# Nanobody variants against a Sulfolobaceae toxin-antitoxin repressor

The target is the cytotoxic translational repressor of a toxin-antitoxin stability system from Sulfolobaceae.

Target sequence: MRGLNHYKLFLFKAPQRLRRESDKDYAYKILQLVSINLNLGKPLRYKIYNEGNYKKIHAITDKGLIIVKYVEEKEAIAIVKIRKQIRTRFRYFK

Starting nanobody, numbered sequentially along the chain: EVQLVESGGGLVQPGGSLRLSCAASGFTLSSYLIAWFRQAPGKEREGVSGIISALRIIYYADSVKGRFTISSDNAKNTVYLQMNSLRPEDTAVYYCARIRVGTLVGLSPSTADYWGKGTLVTVSS

A model of the two together, with the target as the first chain:
């Protein structure tokens, strides 16, 4: 793992997924949890990727970029780059 | 009862190698961020490397990158630190730790909730 100069890593437990929540609803809930804890602002745009054993969210917020890797209702980590250095490009862990 | 037990420390000459082990019990290791820290005499404990294998996350401190490799054997509930190209400044007590959920992960020991007893690594001519 690199990027300690420009990145924050936030370890958390992914929240409970409610029966009514779509994949997008659940991902947004995860992003809200991360944004609140790290004061990153509202998630503006995001995509979900299935990586087999875990899922990944790439998101843009008012104050920065978020990548979340998670297993539903279990372990999750957010990798966050604060906007000061961010342009329109989105380059993080594969 | 959560426990972390380090082993594999010893005396080695500069340029040598050692492999440290951290055996975990009382929890599933692959689901947590496990980190190695070290403390040299008269210095503060510092982060070395960490892994959360379920999410394929690995990180290293800049001072050890390229020389140290962290890995896990989930069937044995054990994390390893392979230390190559050892230098006198790597001399320290090495600790295995579990990082508290709900924290910013960094090189600070304050992020850990459980510690092993440590294993001494001495790199000397």
């Amino acid at each position: 793992m690199r990027g300690l100069n420009h990145y924050k890593l936030f370890l958390f437990k992914a929240p409970q997924r409610l029966r009514r929540e779509s994949d997008k609803d659940y991902a947004y809930k995860i992003l809200q949890l991360v944004s609140i804890n790290l004061n990153l602002g509202k998630p503006l745009r995001y995509k979900i990727y299935n990586e087999g054993n875990y899922k990944k969210i790439h998101a843009i917020t008012d104050k920065g970029l978020i990548i979340v890797k998670y297993v539903e209702e279990k372990e999750a980590i957010a990798i966050v780059k604060i906007r000061k250095q961010i342009r329109t490009r989105f380059r993080y862990f594969k | 009862e959560v426990q972390l037990v380090e082993s594999g420390g010893g005396l080695v000459q500069p340029g040598g190698s050692l492999r440290l082990s951290c055996a975990a019990s009382g929890f599933t290791l692959s689901s947590y961020l496990i980190a190695w820290f070290r403390q040299a005499p008269g210095k503060e404990r510092e982060g070395v490397s960490g892994i959360i294998s379920a999410l394929r996350i690995i990180y290293y401190a800049d001072s050890v990158k390229g020389r140290f490799t962290i890995s896990s054997d989930n069937a044995k509930n054990t994390v390893y630190l392979q230390m190559n190209s050892l230098r006198p400044e790597d001399t320290a007590v090495y600790y295995c730790a579990r990082i508290r959920v709900g924290t910013l992960v960094g090189l600070s020991p304050s992020t850990a909730d459980y510690w092993g007893k440590g294993t001494l690594v001495t790199v000397s001519s």

All structures and outcomes here are computed, so every statement about binding is a prediction rather than a measurement.

1. The first edit is Val105Gly in the binder's CDR3, where valine packs against target Leu9 and shares a backbone hydrogen bond with it. Predicted binding is weaker than for the starting design, which remains the running best. The variant has no reliable pose, probably because glycine both removes the packing and loosens a backbone that pairs with a target strand.

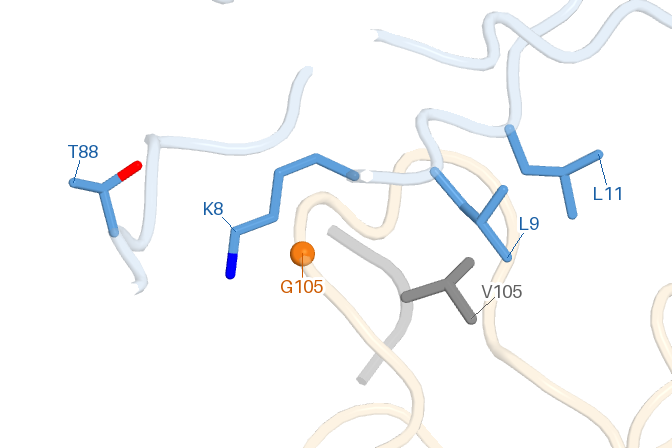
Val105Gly near target Leu9 and Leu11, with the old side chain in gray, the new one in orange and target residues in blue. Throughout, dashed lines are the polar contacts of just the one model drawn; the description keeps to bonds found in a majority of the models.

2. Leu107Glu replaces a CDR3 leucine that rests on target Leu4. The modelled interface improves, and this variant becomes the running best. Glu107 makes no lasting target contact, but binder Leu33 now packs on target Leu11, and binder Leu55 and Arg56 gain backbone hydrogen bonds to target Lys69. The nanobody may settle a little differently, and a negative charge may suit this lysine- and arginine-rich target.

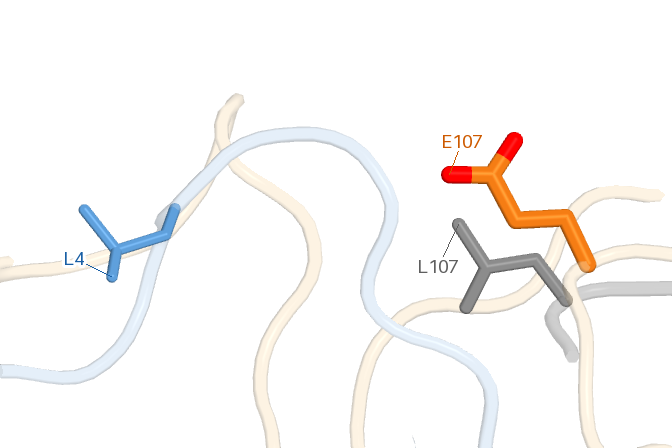
Leu107Glu beside target Leu4.

3. Ile99Phe changes a CDR3 residue that packs against target Leu11. The calculation strongly disfavors it and yields no dependable pose. A rigid aromatic ring probably cannot fit the space that isoleucine fills.

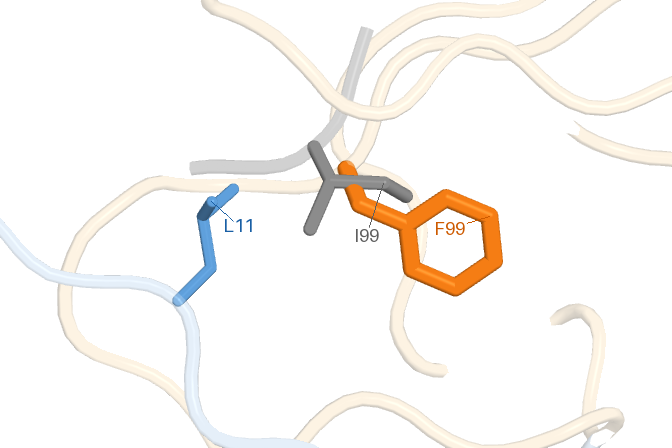
Ile99Phe beside target Leu11.

4. This variant combines Tyr59Val in CDR2 with Gly102Phe in CDR3. The tyrosine packs on target Leu9, and the glycine pairs backbone to backbone with target Leu11. Predicted binding is much weaker, and the placement is uncertain. Valine may fall short of Leu9, or phenylalanine may crowd the paired backbones; the effects cannot be separated.

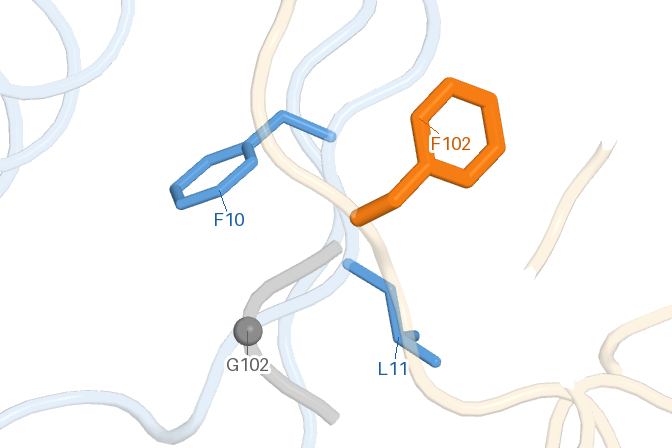
Gly102Phe near target Phe10 and Leu11, with the variant laid onto the earlier design's pose.

5. Val101Ile adds one carbon to a CDR3 side chain lying against target Phe12. The modelled interaction gets weaker. Ile101 touches both Leu11 and Phe12 of the target, and binder Tyr59 reaches target Leu4, but binder Leu104 loses target Leu38. The extra bulk may shift the loop, so that the new contacts cost a more useful one.

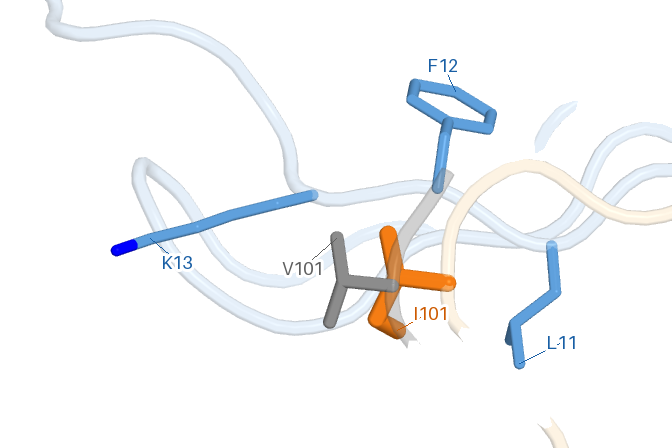
Val101Ile with target Leu11, Phe12 and Lys13.

6. Leu55Ala shortens a CDR2 residue that packs against target Tyr54, Lys69, Tyr70, Glu75, Ala76 and Ile77, with a backbone hydrogen bond to Lys69. The modelled interface deteriorates sharply, leaving no trustworthy pose. Leucine looks like an anchor, and a lone methyl group would leave most of its site empty.

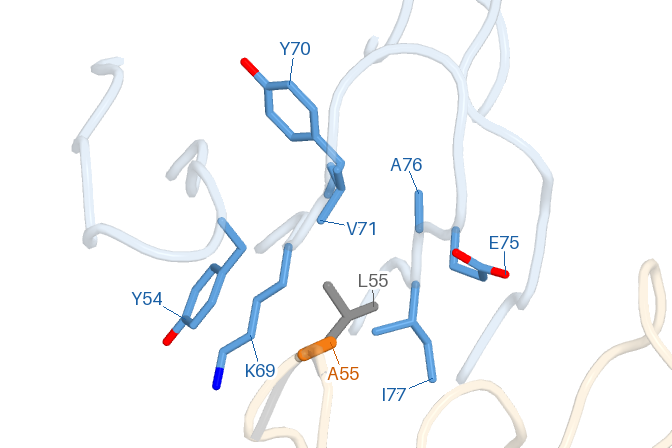
Leu55Ala among target Tyr54, Lys69, Tyr70, Glu75 and Ile77.

7. Ile52Val trims a CDR2 side chain that packs against target Glu75. Although only one carbon goes, predicted binding is far weaker and the model finds no secure placement. That contact hardly explains so large an effect; isoleucine may also brace the loop carrying binder Leu55.

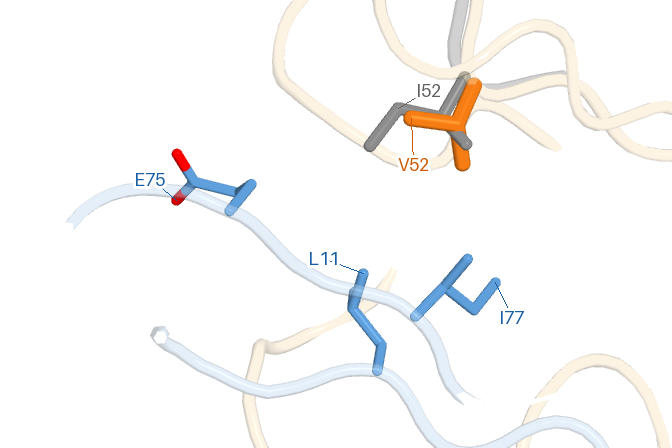
Ile52Val near target Leu11, Glu75 and Ile77.

8. Leu55Ile keeps the volume of the CDR2 residue lodged among target Tyr54, Lys69 and Ile77, but moves its branch next to the backbone. The variant is heavily disfavored by the calculation, with no settled pose. The site apparently needs leucine's shape as well as its hydrophobicity.

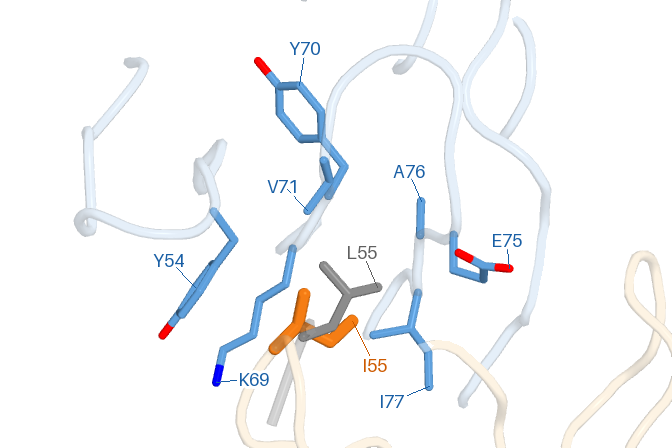
Leu55Ile among target Tyr54, Lys69, Tyr70, Glu75 and Ile77.

9. Arg100Phe alters a CDR3 residue that only grazes target Leu11. The modelled interaction gets much weaker, and no convincing pose emerges. So light a contact does not account for this, though arginine may help hold CDR3 in shape.

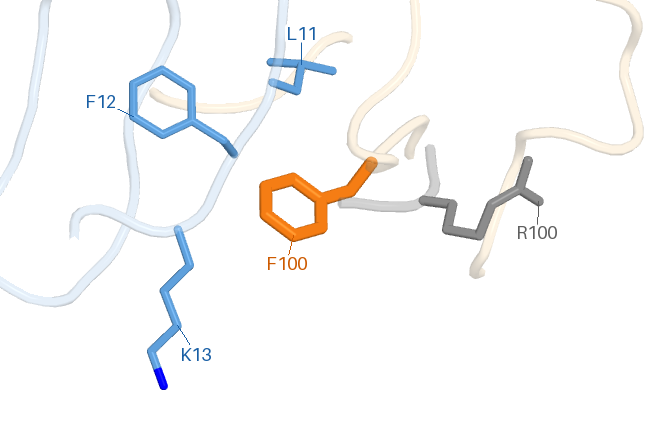
Arg100Phe near target Leu11, Phe12 and Lys13.

10. Leu55Val puts a shorter branched side chain where the binder's leucine meets target Tyr54, Lys69 and Ile77. Predicted binding is much weaker, and the pose is unresolved. Valine presumably combines alanine's short reach with isoleucine's awkward branching.

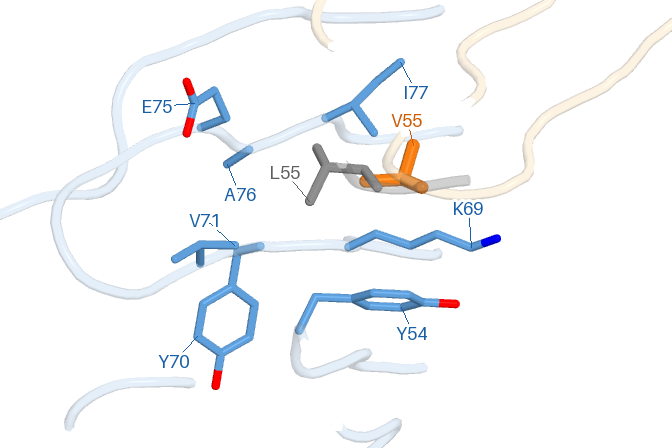
Leu55Val among target Tyr54, Lys69, Tyr70, Glu75 and Ile77.

11. Leu55Tyr comes with Thr103Leu. The CDR2 leucine fills the site beside target Tyr54, while the CDR3 threonine forms a backbone hydrogen bond with target Leu11. The modelled interface deteriorates greatly, and the nanobody has no clear placement. Both replacements are larger and could crowd their neighbors, but neither can be blamed alone.

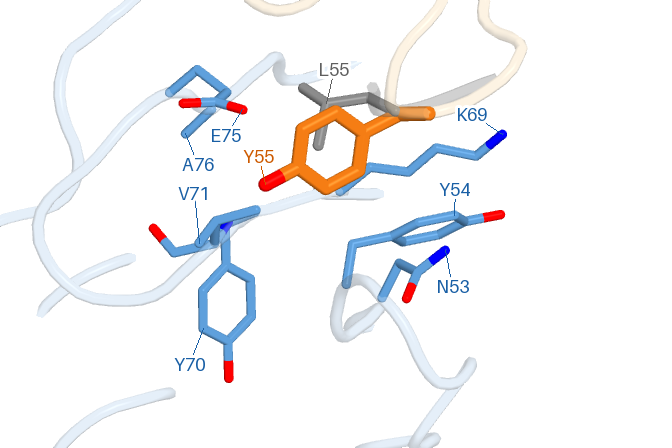
Leu55Tyr near target Tyr54, Lys69 and Glu75, with the variant laid onto the earlier design's pose.

12. Ile57Leu is paired with Gly102Glu. In CDR2, Ile57 packs on target Lys69 and Ile77; in CDR3, Gly102 pairs with the backbone of target Leu11. The calculation strongly disfavors the combination and gives no firm pose. Glutamate may bring unwelcome bulk and charge to the paired strands, although altered packing at 57 could also contribute.

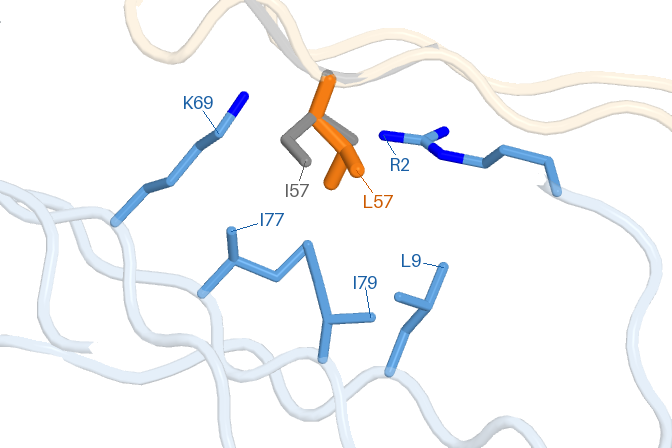
Ile57Leu near target Leu9, Lys69, Ile77 and Ile79, with the variant laid onto the earlier design's pose.

13. Val105Leu lengthens the CDR3 residue that packs on target Leu9 and bonds to its backbone. Predicted binding is weaker. Leu105 keeps both interactions, so the contacts do not explain the loss. Valine's branching near the backbone favors an extended strand, which may be its advantage.

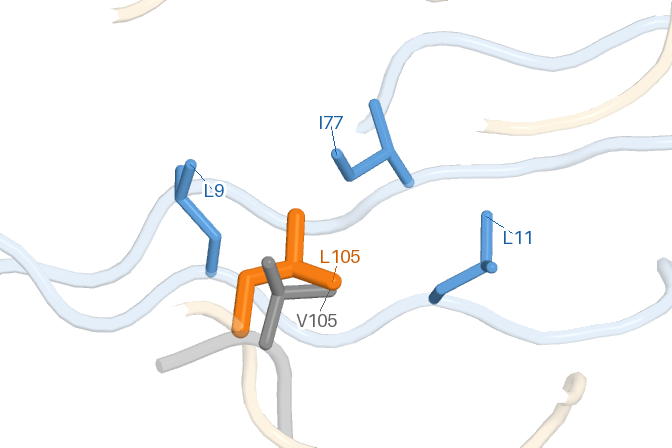
Val105Leu with target Leu9, Leu11 and Ile77.

14. Val105Ala cuts that same binder side chain, against target Leu9, back to a methyl group. The modelled interaction gets far weaker, without a reliable pose. Alanine probably gives up both packing and strand preference, though why it fares worse than glycine did against the starting design is unclear.

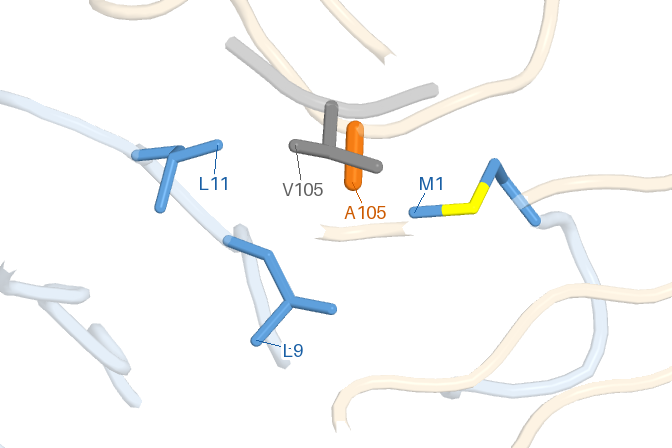
Val105Ala near target Leu9 and Leu11.

15. Thr103Lys places a long, positive side chain on a CDR3 residue whose backbone bonds to target Leu11. The modelled interface deteriorates severely, and the pose becomes uncertain. Lysine may be too long for this spot, or its charge may be repelled by the basic target.

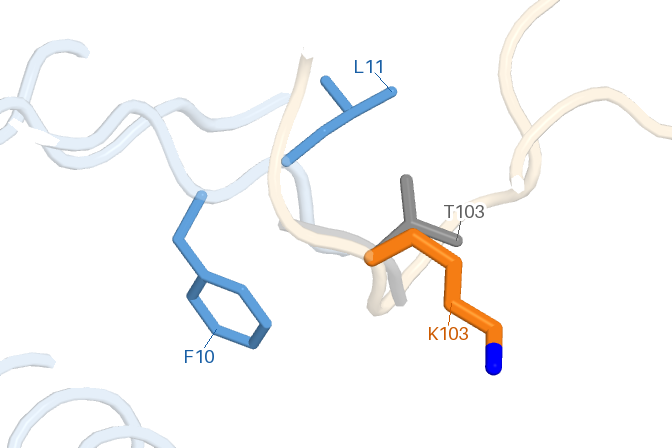
Thr103Lys beside target Phe10 and Leu11.

16. Leu55Ile and Tyr59His change two CDR2 residues: the leucine beside target Tyr54 and Lys69, and the tyrosine on target Leu9. Predicted binding is much weaker, with no dependable placement. Leu55Ile caused a large loss by itself, so this variant says little about histidine at 59.

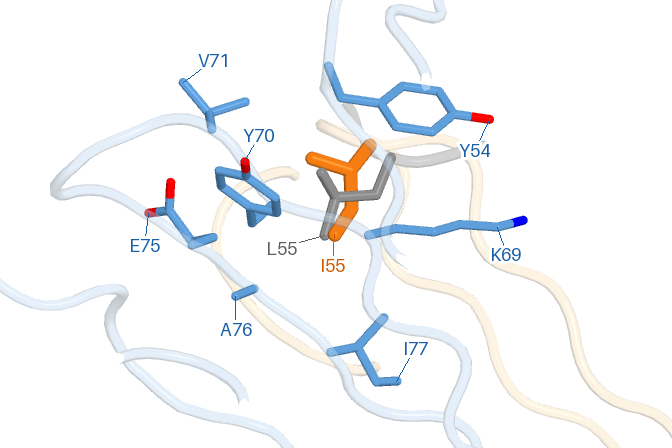
Leu55Ile among target Tyr54, Lys69, Tyr70, Glu75 and Ile77.

17. Leu55Phe and Gly102Ala enlarge both the CDR2 residue beside target Tyr54 and the CDR3 residue paired with target Leu11. The pair is strongly disfavored by the calculation, and no pose is well supported. The ring may not fit leucine's site, or even a methyl may be too much at 102; either could suffice.

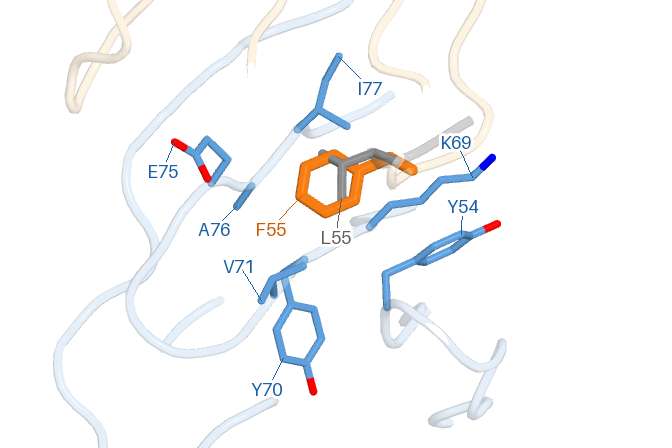
Leu55Phe among target Tyr54, Lys69, Tyr70, Glu75 and Ile77.

18. Ser31Thr in CDR1 accompanies Val101Ala in CDR3. The serine just brushes target Glu75, and the valine packs on target Phe12. The modelled interaction gets weaker. Both new residues keep those contacts, but binder Leu55 loses its packing on Glu75. Thinner cover over Phe12 is a plausible cause, though the threonine could share responsibility.

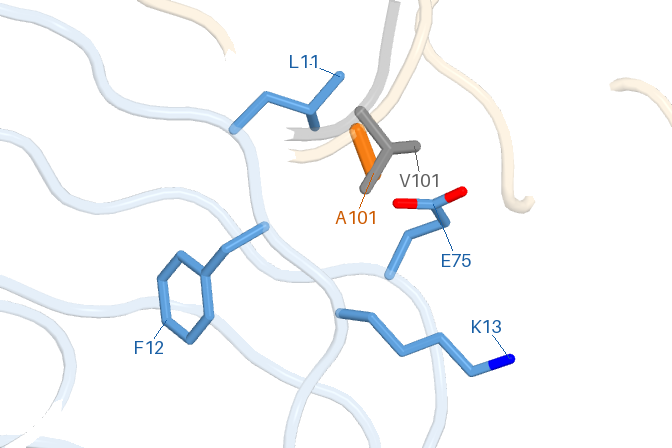
Val101Ala with target Leu11, Phe12, Lys13 and Glu75.

19. Ile57Tyr is combined with Thr103Ser. The CDR2 isoleucine packs on target Lys69 and Ile77, and the CDR3 threonine bonds to the backbone of target Leu11. Predicted binding is much stronger, and the variant becomes the running best. Tyr57 gives up Lys69, keeps Ile77 and reaches target Leu9 and Ile79, while Ser103 preserves the backbone bond. A broad ring spanning these hydrophobic strand residues is an attractive explanation, but neither edit is tested alone.

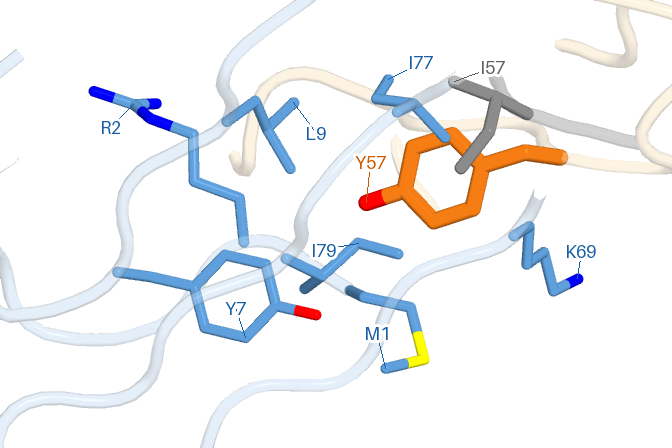
Ile57Tyr with target Leu9, Lys69, Ile77 and Ile79.

The best design overall carries Ile57Tyr, Thr103Ser and Leu107Glu. Its interface is modelled with confidence, and its predicted binding is much stronger than that of the starting nanobody.

Final sequence: EVQLVESGGGLVQPGGSLRLSCAASGFTLSSYLIAWFRQAPGKEREGVSGIISALRYIYYADSVKGRFTISSDNAKNTVYLQMNSLRPEDTAVYYCARIRVGSLVGESPSTADYWGKGTLVTVSS

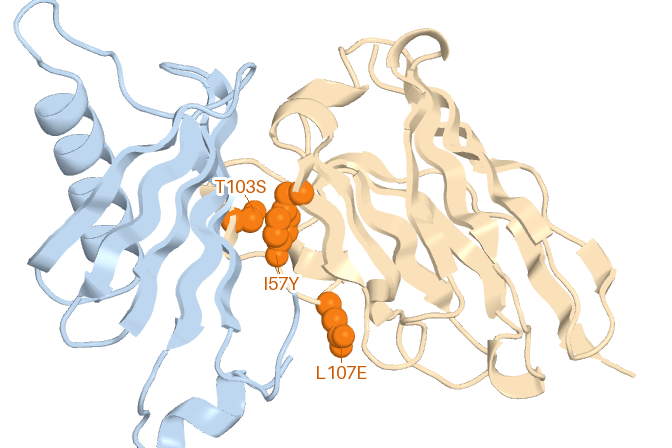
The final complex, with the target in pale blue, the binder in pale orange and side chains that differ from the start as orange spheres.

The predictions favor a binder that pairs its backbone with the target's Leu9 to Leu11 strand and covers the adjoining hydrophobic surface. In CDR3, Gly102, Ser103 and Val105 supply the backbone hydrogen bonds. Valine is preferred at 105, and a small hydroxyl-bearing residue suits 103. Glycine is the cautious choice at 102, where replacements appear only alongside other edits. Around this strand, binder Leu33 and Ile99 cover target Leu11, Val101 meets Phe12, and Leu104 meets Phe10 and Leu38.

In CDR2, the predictions favor leucine at 55, in the site bounded by target Tyr54, Lys69, Tyr70 and Glu75 to Ile77, and isoleucine at 52 against Glu75. Binder Leu55 and Arg56 hydrogen-bond to target Lys69, and framework Lys65 to the backbone of target Arg2. Tyrosines at 57 and 59 cover target Leu9, with Tyr57 extending to Ile77 and Ile79, although its benefit is seen only together with Ser103. At 107, glutamate is favored over leucine despite making no steady contact.

The changes to avoid are phenylalanine at binder positions 99 or 100, lysine at 103, and reshaping the aliphatic side chains at 52, 55, 101 or 105, where even conservative swaps weaken predicted binding.